Mutating a nanobody against a Marinoscillum immunity protein

The target is putative Immunity protein 63 from Marinoscillum.

Target sequence: MTIEEVQNEMRRMAQLIGAKSDQLPTVCRLQGGGRPNINISDDGLLSYEAYERGLQVFCYTFTDLEELMYHTFQHVVPAMASAHAMEMDPSGQDFHKHFLIKKIELMSRIKPEWGQRVEDEYNQAPY

Starting nanobody, numbered sequentially along the chain: DVQLQESGGGLVQAGGSLRLSCAASGSIHELAIWGWWRQAPGKEREFVARINDNKITVLADSVKGRFTISIDSAENTLALQMNRLKPEDTAVYYCFALQEQFYWGQGTQVTVSS

The two are predicted to dock like this:
């Protein structure tokens, strides 16, 4: 798995939902400041990580590019979905319903089964 | 995973004030929204207030002018200042947060006596 392969797949998926490059993690170019970075180890292990002031905020590891991309877009899509939900429900009462519908729609544009996966995960949430 | 713990609930007379706090812990990296819902016995959950990562706040019409929501980023806590409390504000108050998904606290009871 090369840096270029990861970048190309991520950019392809970002285009399907209209995500901009500054909404995406960096790839093998850790910047700190909480900006997510995808790292590729010498043995091909993939990680989704962030550091702030030299301290690890999180680190998730993957052996499969599809799982890495699902996790990546689960962190990209919420900002887009919350912006939509704020427009649809300025009162706030139905915000989380509008958010969920939009998140499912955006993830489905990337892959239909990802939309279903998001819905399944949310069906266990309190609402 | 994010864990949310509410505190500051209790019994107060009508016209009084309470300050609720919500501490967030766990795998926190970016909370897009942080806020409060409440549920009175026999009623559906009711949105109370939220604040986003740009510090823009939304409050329910029923609490506008009486409640204030704020974040103490140094302590990673959310606060709800509740003034001029009324008996109809009696409910369990739940902290909620949005990161990659919604997270909820266990709730804190607020009881406003007449």
């Amino acid at each position: 798995m090369t840096i270029e392969e990861v970048q190309n797949e991520m950019r392809r998926m970002a285009q399907l939902i209209g995500a901009k490059s500054d909404q995406l993690p960096t790839v093998c170019r850790l910047q700190g400041g909480g900006r997510p970075n995808i790292n590729i180890s010498d043995d091909g292990l993939l990680s989704y990580e962030a550091y702030e002031r030299g301290l690890q905020v999180f680190c998730y590891t993957f052996t499969d590019l599809e799982e890495l991309m699902y996790h990546t877009f689960q962190h990209v899509v919420p900002a887009m979905a919350s912006a939509h939900a704020m427009e649809m429900d300025p009162s706030g009462q139905d915000f989380h319903k509008h958010f969920l519908i939009k998140k499912i729609e955006l993830m489905s544009r990337i892959k239909p089964e990802w939309g279903q996966r998001v819905e399944d995960e949310y069906n266990q949430a309190p609402y | 995973d994010v864990q949310l713990q509410e505190s500051g609930g209790g019994l107060v007379q009508a016209g009084g004030s309470l300050r609720l706090s919500c501490a967030a812990s766990g795998s926190i990296h970016e909370l897009a929204i942080w806020g409060w819902w409440r549920q009175a016995p026999g009623k559906e959950r009711e949105f109370v207030a939220r604040i986003n990562d740009n510090k823009i706040t939304v409050l329910a019409d029923s609490v506008k002018g009486r409640f204030t929501i704020s974040i103490d980023s140094a302590e990673n806590t959310l606060a709800l200042q509740m003034n001029r409390l009324k008996p109809e504000d009696t409910a369990v108050y739940y902290c909620f947060a949005l990161q990659e998904q919604f997270y909820w606290g266990q709730g804190t009871q607020v009881t406003v006596s007449s």

Every structure here is modelled, and every effect on binding comes from a computed interface score rather than an experiment.

The first trial is p.Ala32His, in the binder's CDR1 loop, where the alanine has no steady contact with the target. The variant is predicted to bind better and becomes the best design so far. His32 rests against the target's helical residues Pro78 and Ala79, so the larger side chain probably reaches a surface that a methyl group cannot.

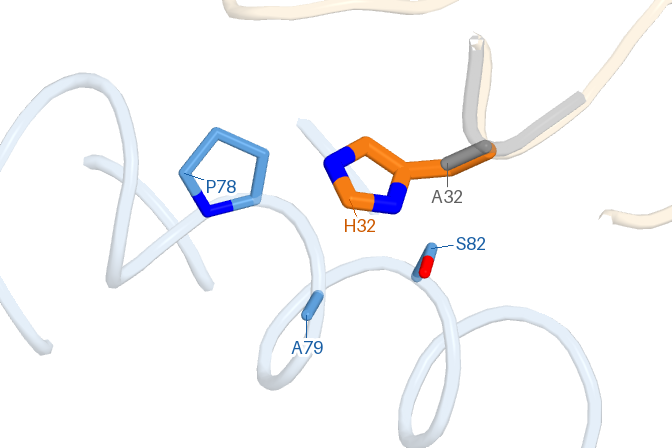
The p.Ala32His mutation, with the old side chain in gray, the new one in orange, and target Pro78, Ala79 and Ser82 in blue. Here and below, any dashes link polar atoms that lie close in one sampled model; the text goes by what most predictions agree on, which may be fewer bonds.

Next, p.Phe102Tyr adds a hydroxyl to a CDR3 ring that sits against target Phe95, His96 and Phe99. This is predicted to destabilize the complex severely, and Phe102 stays. The variant cannot be placed on the target with confidence. Perhaps this aromatic patch offers neither room nor a hydrogen-bond partner for the hydroxyl.

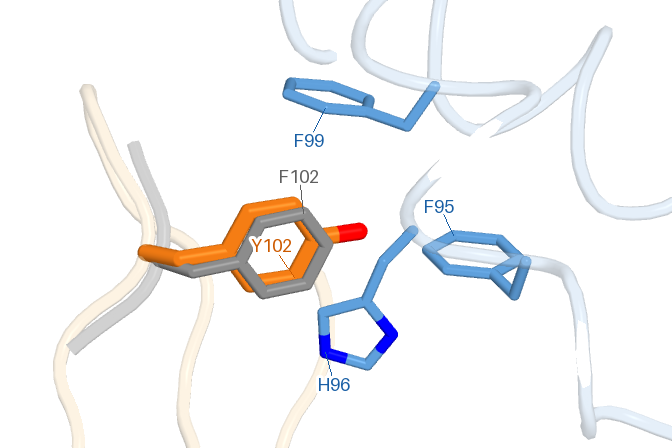
The p.Phe102Tyr variant laid onto the earlier pose, beside target Phe95, His96 and Phe99.

Also in CDR3, p.Leu98Ile alters a residue that touches target Phe95 and Phe99. The result is a poorer predicted binder and is dropped. Isoleucine meets both of the same rings, so the contacts do not explain the loss, though branching nearer the backbone may make for a less comfortable fit.

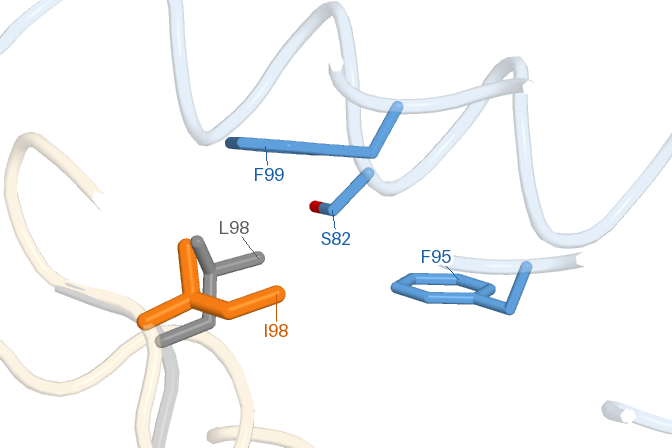
The p.Leu98Ile mutation near target Ser82, Phe95 and Phe99.

In CDR1, p.His29Arg replaces a histidine that lies against target Phe58 and His75 and hydrogen-bonds to the latter. It is expected to hurt badly, and His29 is retained. No reliable binding pose emerges. With the loop's present neighbors, arginine may give up the histidine's contacts without finding replacements.

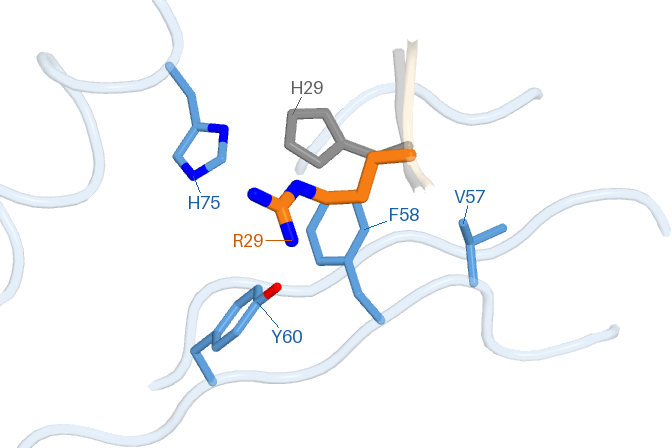
The p.His29Arg variant laid onto the earlier pose, with target Val57, Phe58, Tyr60 and His75.

The fifth trial combines p.Asn52Arg in CDR2 with p.Phe96Tyr, p.Gln99Tyr and p.Phe102Tyr in CDR3. On the target, the first three original residues respectively touch Met86, His96 and, faintly, Pro78, while binder Phe102 occupies the aromatic patch. The combination is far inferior by the score and is discarded. Its pose is uncertain. Tyr102 was damaging alone and could account for this, leaving the other mutations unjudged.

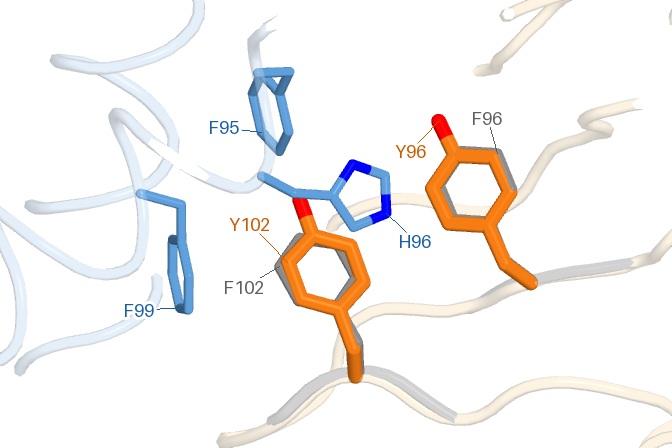
The p.Phe102Tyr and p.Phe96Tyr mutations laid onto the earlier pose, by target Phe95, His96 and Phe99.

Two CDR1 mutations follow, p.Ser27Asp and p.Ile33Leu. The serine grazes target Tyr60, and the isoleucine leans on target Met86 and Phe95. Predicted binding is about the same, so neither is adopted. Leu33 keeps the same partners, and Asp27 meets Tyr60 and hydrogen-bonds to it. Meanwhile binder His29 gains contact with target Pro36 but loses its packing and hydrogen bond with target His75. The gains and losses may cancel.

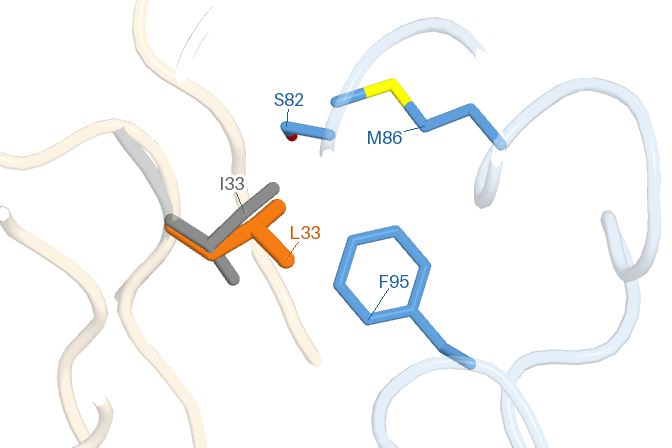
The p.Ile33Leu mutation among target Ser82, Met86 and Phe95.

In CDR2, p.Asn52Ser and p.Asn54Glu change one asparagine that rests on target Met86 and another with no steady partner. The pair is predicted to stabilize the complex, and both are carried forward. Ser52 only brushes Met86 and Glu54 makes no lasting contact, so the contacts leave this gain unexplained.

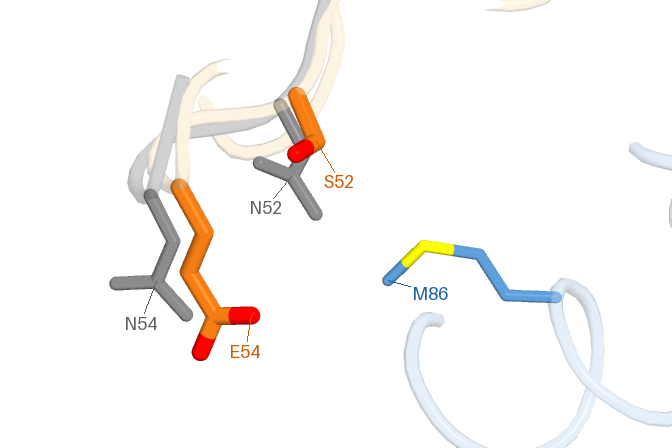
The p.Asn52Ser and p.Asn54Glu mutations with target Met86.

The eighth trial spans all three loops with p.Ser27Arg, p.Arg50Lys, p.Glu100Leu and p.Phe102Tyr. Binder Ser27 skims target Val57 and Tyr60, and binder Arg50 lightly touches several target residues between Met86 and Phe95. The glutamate contacts target His75 and has a backbone hydrogen bond with target Lys103, and the phenylalanine sits in the aromatic patch. This variant is predicted to bind far worse and is set aside. It has no dependable pose, and Tyr102 is again a likely contributor.

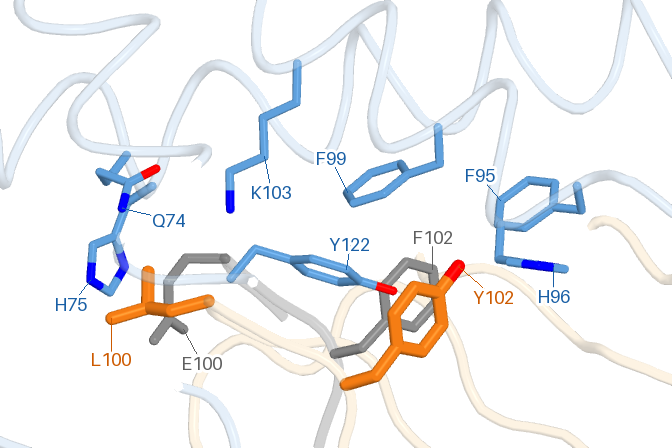
The p.Glu100Leu and p.Phe102Tyr mutations, with target residues including His75, Phe95, Phe99 and Lys103.

Then come p.Ile33Asn and p.Leu98Val. Both original side chains touch target Phe95, and the leucine also meets target Phe99. Together the mutations give a much poorer predicted binder, which is rejected. Asn33 holds on to Phe95 and adds a hydrogen bond to target Ser82, but Val98 reaches only Phe99, and binder Glu100 loses its packing against target His75. Shortening residue 98 may leave Phe95 poorly covered, though neither mutation is tested alone.

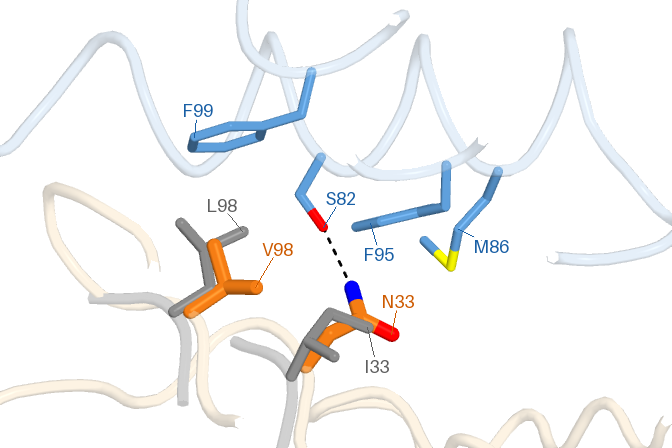
The p.Ile33Asn and p.Leu98Val mutations beside target Ser82, Met86, Phe95 and Phe99.

The tenth trial joins p.Ile33Asn to p.Val58Leu, p.Gln99Leu and p.Glu100Thr. The isoleucine contacts target Phe95, the CDR2 valine rests on target Ser91, the glutamine grazes target His75 and Pro78, and the glutamate engages target His75 and Lys103. This set is superior by the score, and all four enter the best design so far.

Asn33 again touches Phe95 and bonds to target Ser82, while the new leucines make only glancing contacts. Thr100 lies against His75 and Pro78 and preserves the backbone bond with Lys103. In CDR1, His29 trades target Phe58 for a hydrogen bond to target Glu52, and Glu30 now touches and bonds to target His75. No single mutation can take the credit, but Asn33 is evidently tolerated here, which casts more suspicion on Val98 in the previous trial.

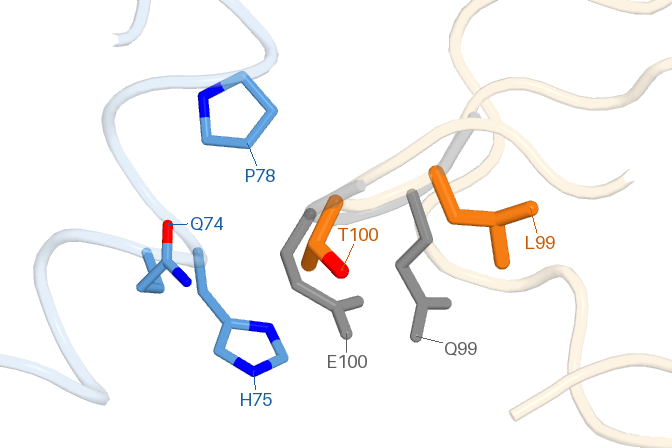
The p.Glu100Thr and p.Gln99Leu mutations near target Gln74, His75 and Pro78.

The next pair is p.Leu58Tyr and p.Phe102Leu. The leucine skirts the target loop from Asp89 to Gly92, while the phenylalanine meets target Phe95, His96 and Phe99. The pair is expected to hurt greatly and is not kept. There is no trustworthy pose to inspect, but leucine may be a poor substitute for a broad, flat ring among aromatic neighbors. Tyr58 could also contribute.

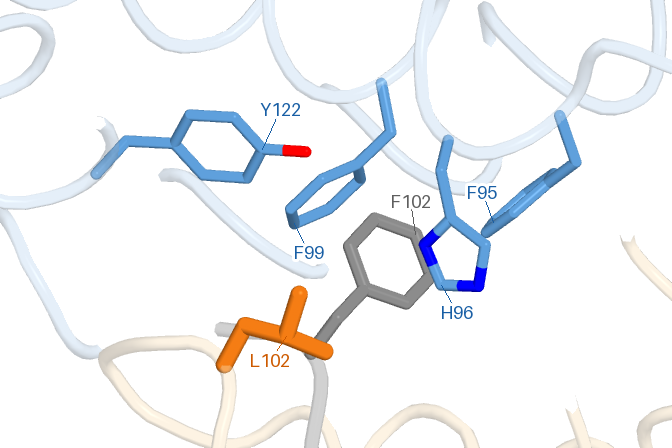
The p.Phe102Leu mutation with target Phe95, His96, Phe99 and Tyr122.

Back in CDR1, p.His29Arg is paired with p.Glu30Tyr. At this stage the histidine bonds to target Glu52 and touches target Val57, and the glutamate touches and bonds to target His75. The variant is predicted to bind better and becomes the best design so far.

Arg29 forms a salt bridge with Glu52, hydrogen-bonds to the backbone of target Gly33 and rests on target Gly34. Tyr30 bonds to the Gly34 backbone and lies across target Gly34, Val57 and Phe58, although binder Thr100 loses target Pro78. Glycines leave their backbone accessible, which probably suits these long hydrogen-bond donors. Arg29 alone fared badly in the fourth trial, so its value seems to depend on Tyr30, the intervening mutations, or both.

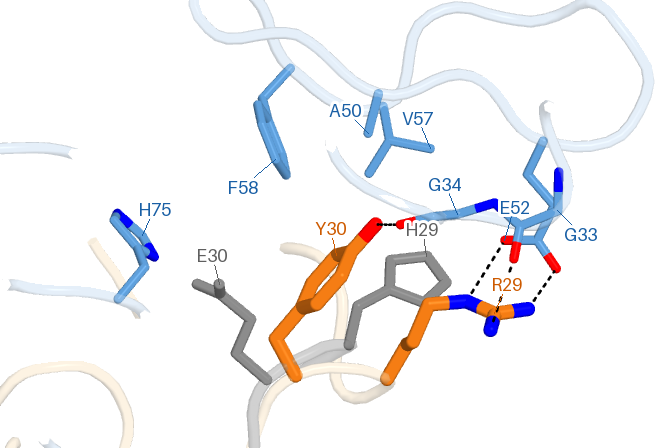
The p.Glu30Tyr and p.His29Arg mutations, with target residues including Gly33, Gly34, Glu52, Val57 and Phe58.

The thirteenth trial makes p.Arg29Leu, p.Arg50Met, p.Ser52Thr and p.Leu98Val. Binder Arg29 holds the target's Glu52 and glycine loop, binder Arg50 touches target Phe95, the serine brushes target Met86, and the leucine spans target Phe95 and Phe99. The set is predicted to destabilize the complex strongly and is discarded.

The pose shifts. Met50 and Thr52 both settle against Met86, but Leu29 has only target Val57 in place of the polar network, and Val98 loses Phe95. Binder Asn33, Arg45 and Phe47 also lose packing against target Phe95, Tyr127 and Gln93, respectively. These losses probably outweigh the added contact at Met86.

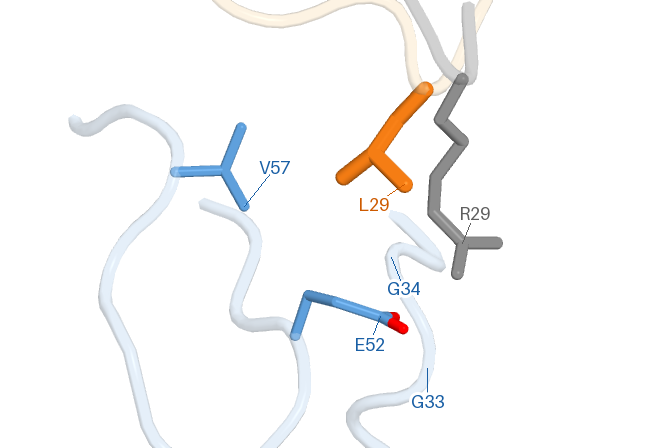
The p.Arg29Leu mutation by target Gly33, Gly34, Glu52 and Val57.

Another trial combines p.Leu58Tyr, at a residue grazing target Pro90 to Gly92, with p.Leu98Val, at the residue spanning target Phe95 and Phe99. It is far inferior by the score, so both leucines stay. Tyr58 rests on Pro90, Val98 again misses Phe95, and binder Arg29 loses its packing against target Gly34. Every variant carrying Val98 has lost that Phe95 contact and done badly, suggesting that valine is too short, although it always comes with other mutations.

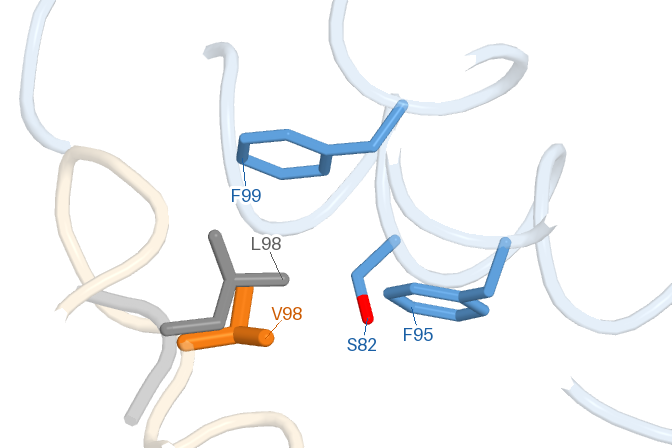
The p.Leu98Val mutation near target Ser82, Phe95 and Phe99.

With p.Ser27Tyr and p.Tyr30Gln, the tyrosine moves along CDR1. Beforehand, the serine just reaches target Val57, and the tyrosine engages target Gly34, Val57 and Phe58. Predicted binding is essentially unchanged, and the pair is not adopted. Tyr27 takes over those three partners and also touches and bonds to target Glu52. Gln30 retains Phe58, and binder Leu99 gains target His75, but binder Arg29 loses its hold on target Gly33 and Gly34. It appears that a ring from either position can cover this surface.

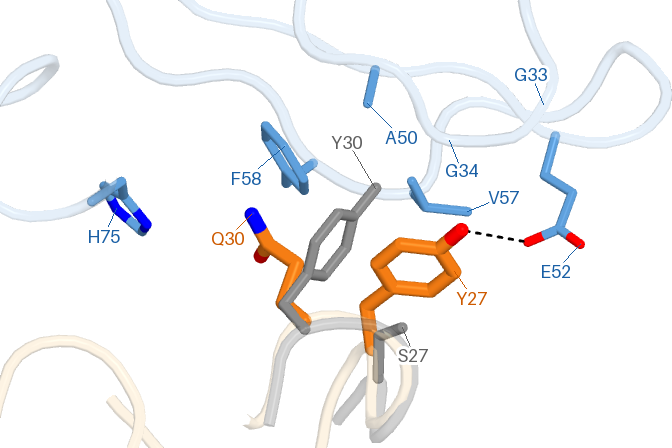
The p.Ser27Tyr and p.Tyr30Gln mutations, with target residues including Gly34, Glu52, Val57 and Phe58.

In CDR3, p.Phe102Val replaces the ring that meets target Phe95, His96 and Phe99. The variant is predicted to bind worse and is dropped. Val102 touches only His96, and framework Arg45 loses contact with target Tyr127. The small side chain probably cannot reach far enough to cover the two target phenylalanines.

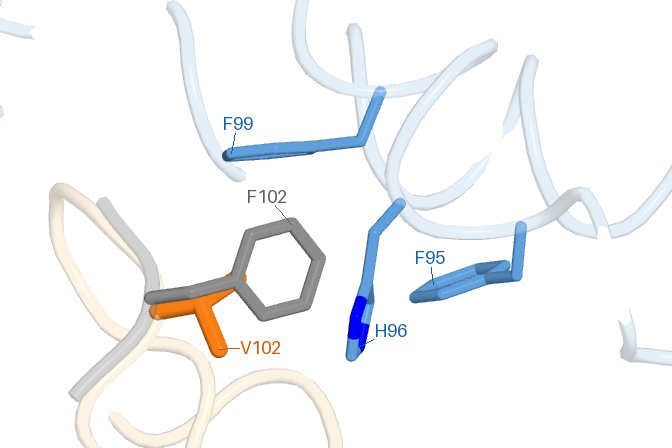
The p.Phe102Val mutation beside target Phe95, His96 and Phe99.

The seventeenth trial, p.Leu98Glu with p.Phe102Tyr, changes both CDR3 residues that lie on target Phe95 and Phe99, the second of which also touches target His96. It yields a far poorer predicted binder and is rejected. No convincing pose is found. Burying a charge against aromatic rings is likely costly, but Tyr102 alone could explain the result.

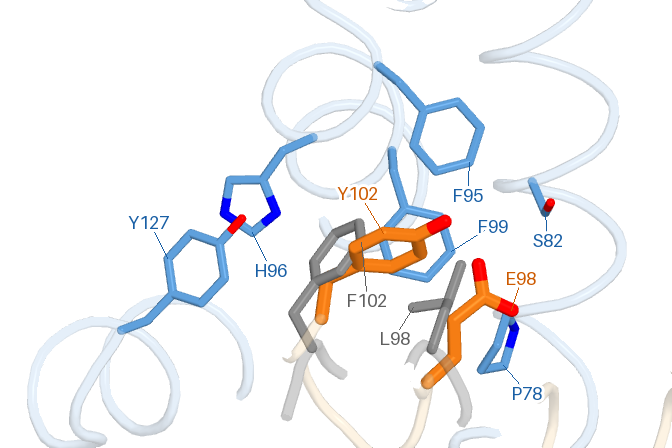
The p.Phe102Tyr and p.Leu98Glu mutations, with target residues including Phe95, His96 and Phe99.

The mutation p.Leu99Ile alters a CDR3 residue that only skims target Pro78. The variant is about level by the score, and Leu99 stays. Isoleucine makes the same faint contact, while binder Tyr30 loses its packing against target Val57. A side chain so marginal to the interface probably has little need for an exact shape.

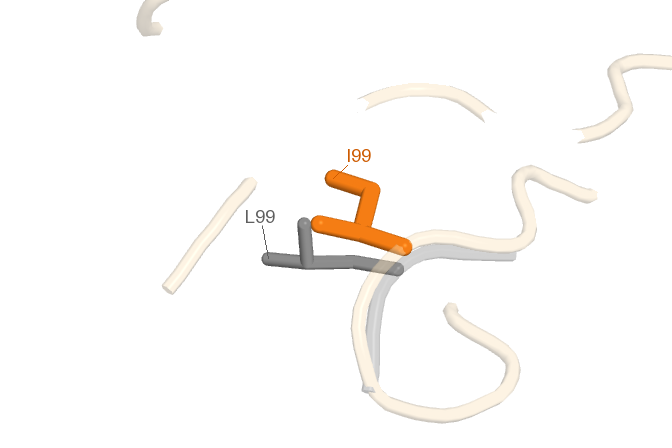
The p.Leu99Ile mutation, with no target residue close enough to be drawn.

The best design overall comes from the twelfth trial. It carries p.His29Arg, p.Glu30Tyr, p.Ala32His, p.Ile33Asn, p.Asn52Ser, p.Asn54Glu, p.Val58Leu, p.Gln99Leu and p.Glu100Thr. It is predicted to bind far better than the starting nanobody, and its interface is modelled with confidence.

Final sequence: DVQLQESGGGLVQAGGSLRLSCAASGSIRYLHNWGWWRQAPGKEREFVARISDEKITLLADSVKGRFTISIDSAENTLALQMNRLKPEDTAVYYCFALLTQFYWGQGTQVTVSS

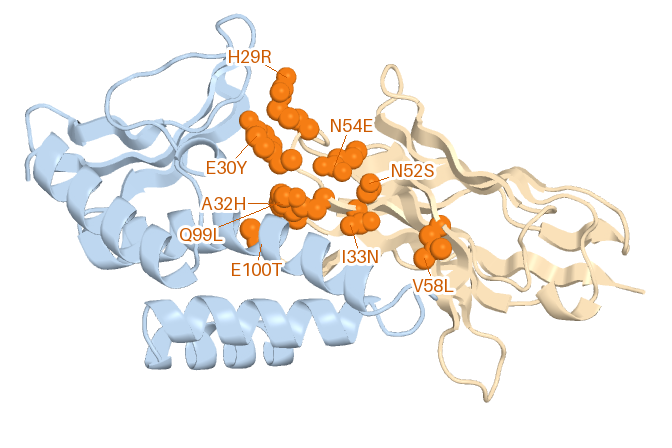
The whole final complex, with the target in pale blue, the binder in pale orange, and side chains that differ from the start as orange spheres.

The predictions favor a binder that covers the target's helical patch of Phe95, His96 and Phe99 with well-fitted hydrophobic side chains: leucine at binder position 98 and phenylalanine at 102. Binder Asn33 and Arg50 also meet Phe95, with the asparagine bonding to target Ser82. Histidine at 32, against target Pro78 and Ala79, is the one predicted gain traced to a single mutation, and binder Thr100 sits nearby on target Gln74 and His75. The framework takes part too, with Trp37, Arg45 and Phe47 around target Gln93 and Trp104 on target Tyr127, though these positions are never varied.

At the target's Gly33, Gly34, Glu52, Val57 and Phe58, the predictions favor a positive hydrogen-bond donor together with an aromatic ring, here binder Arg29 and Tyr30. They argue against adding a hydroxyl or removing the ring at binder position 102, against isoleucine and probably valine at 98, and against assuming that arginine at 29 will help regardless of the residues around it.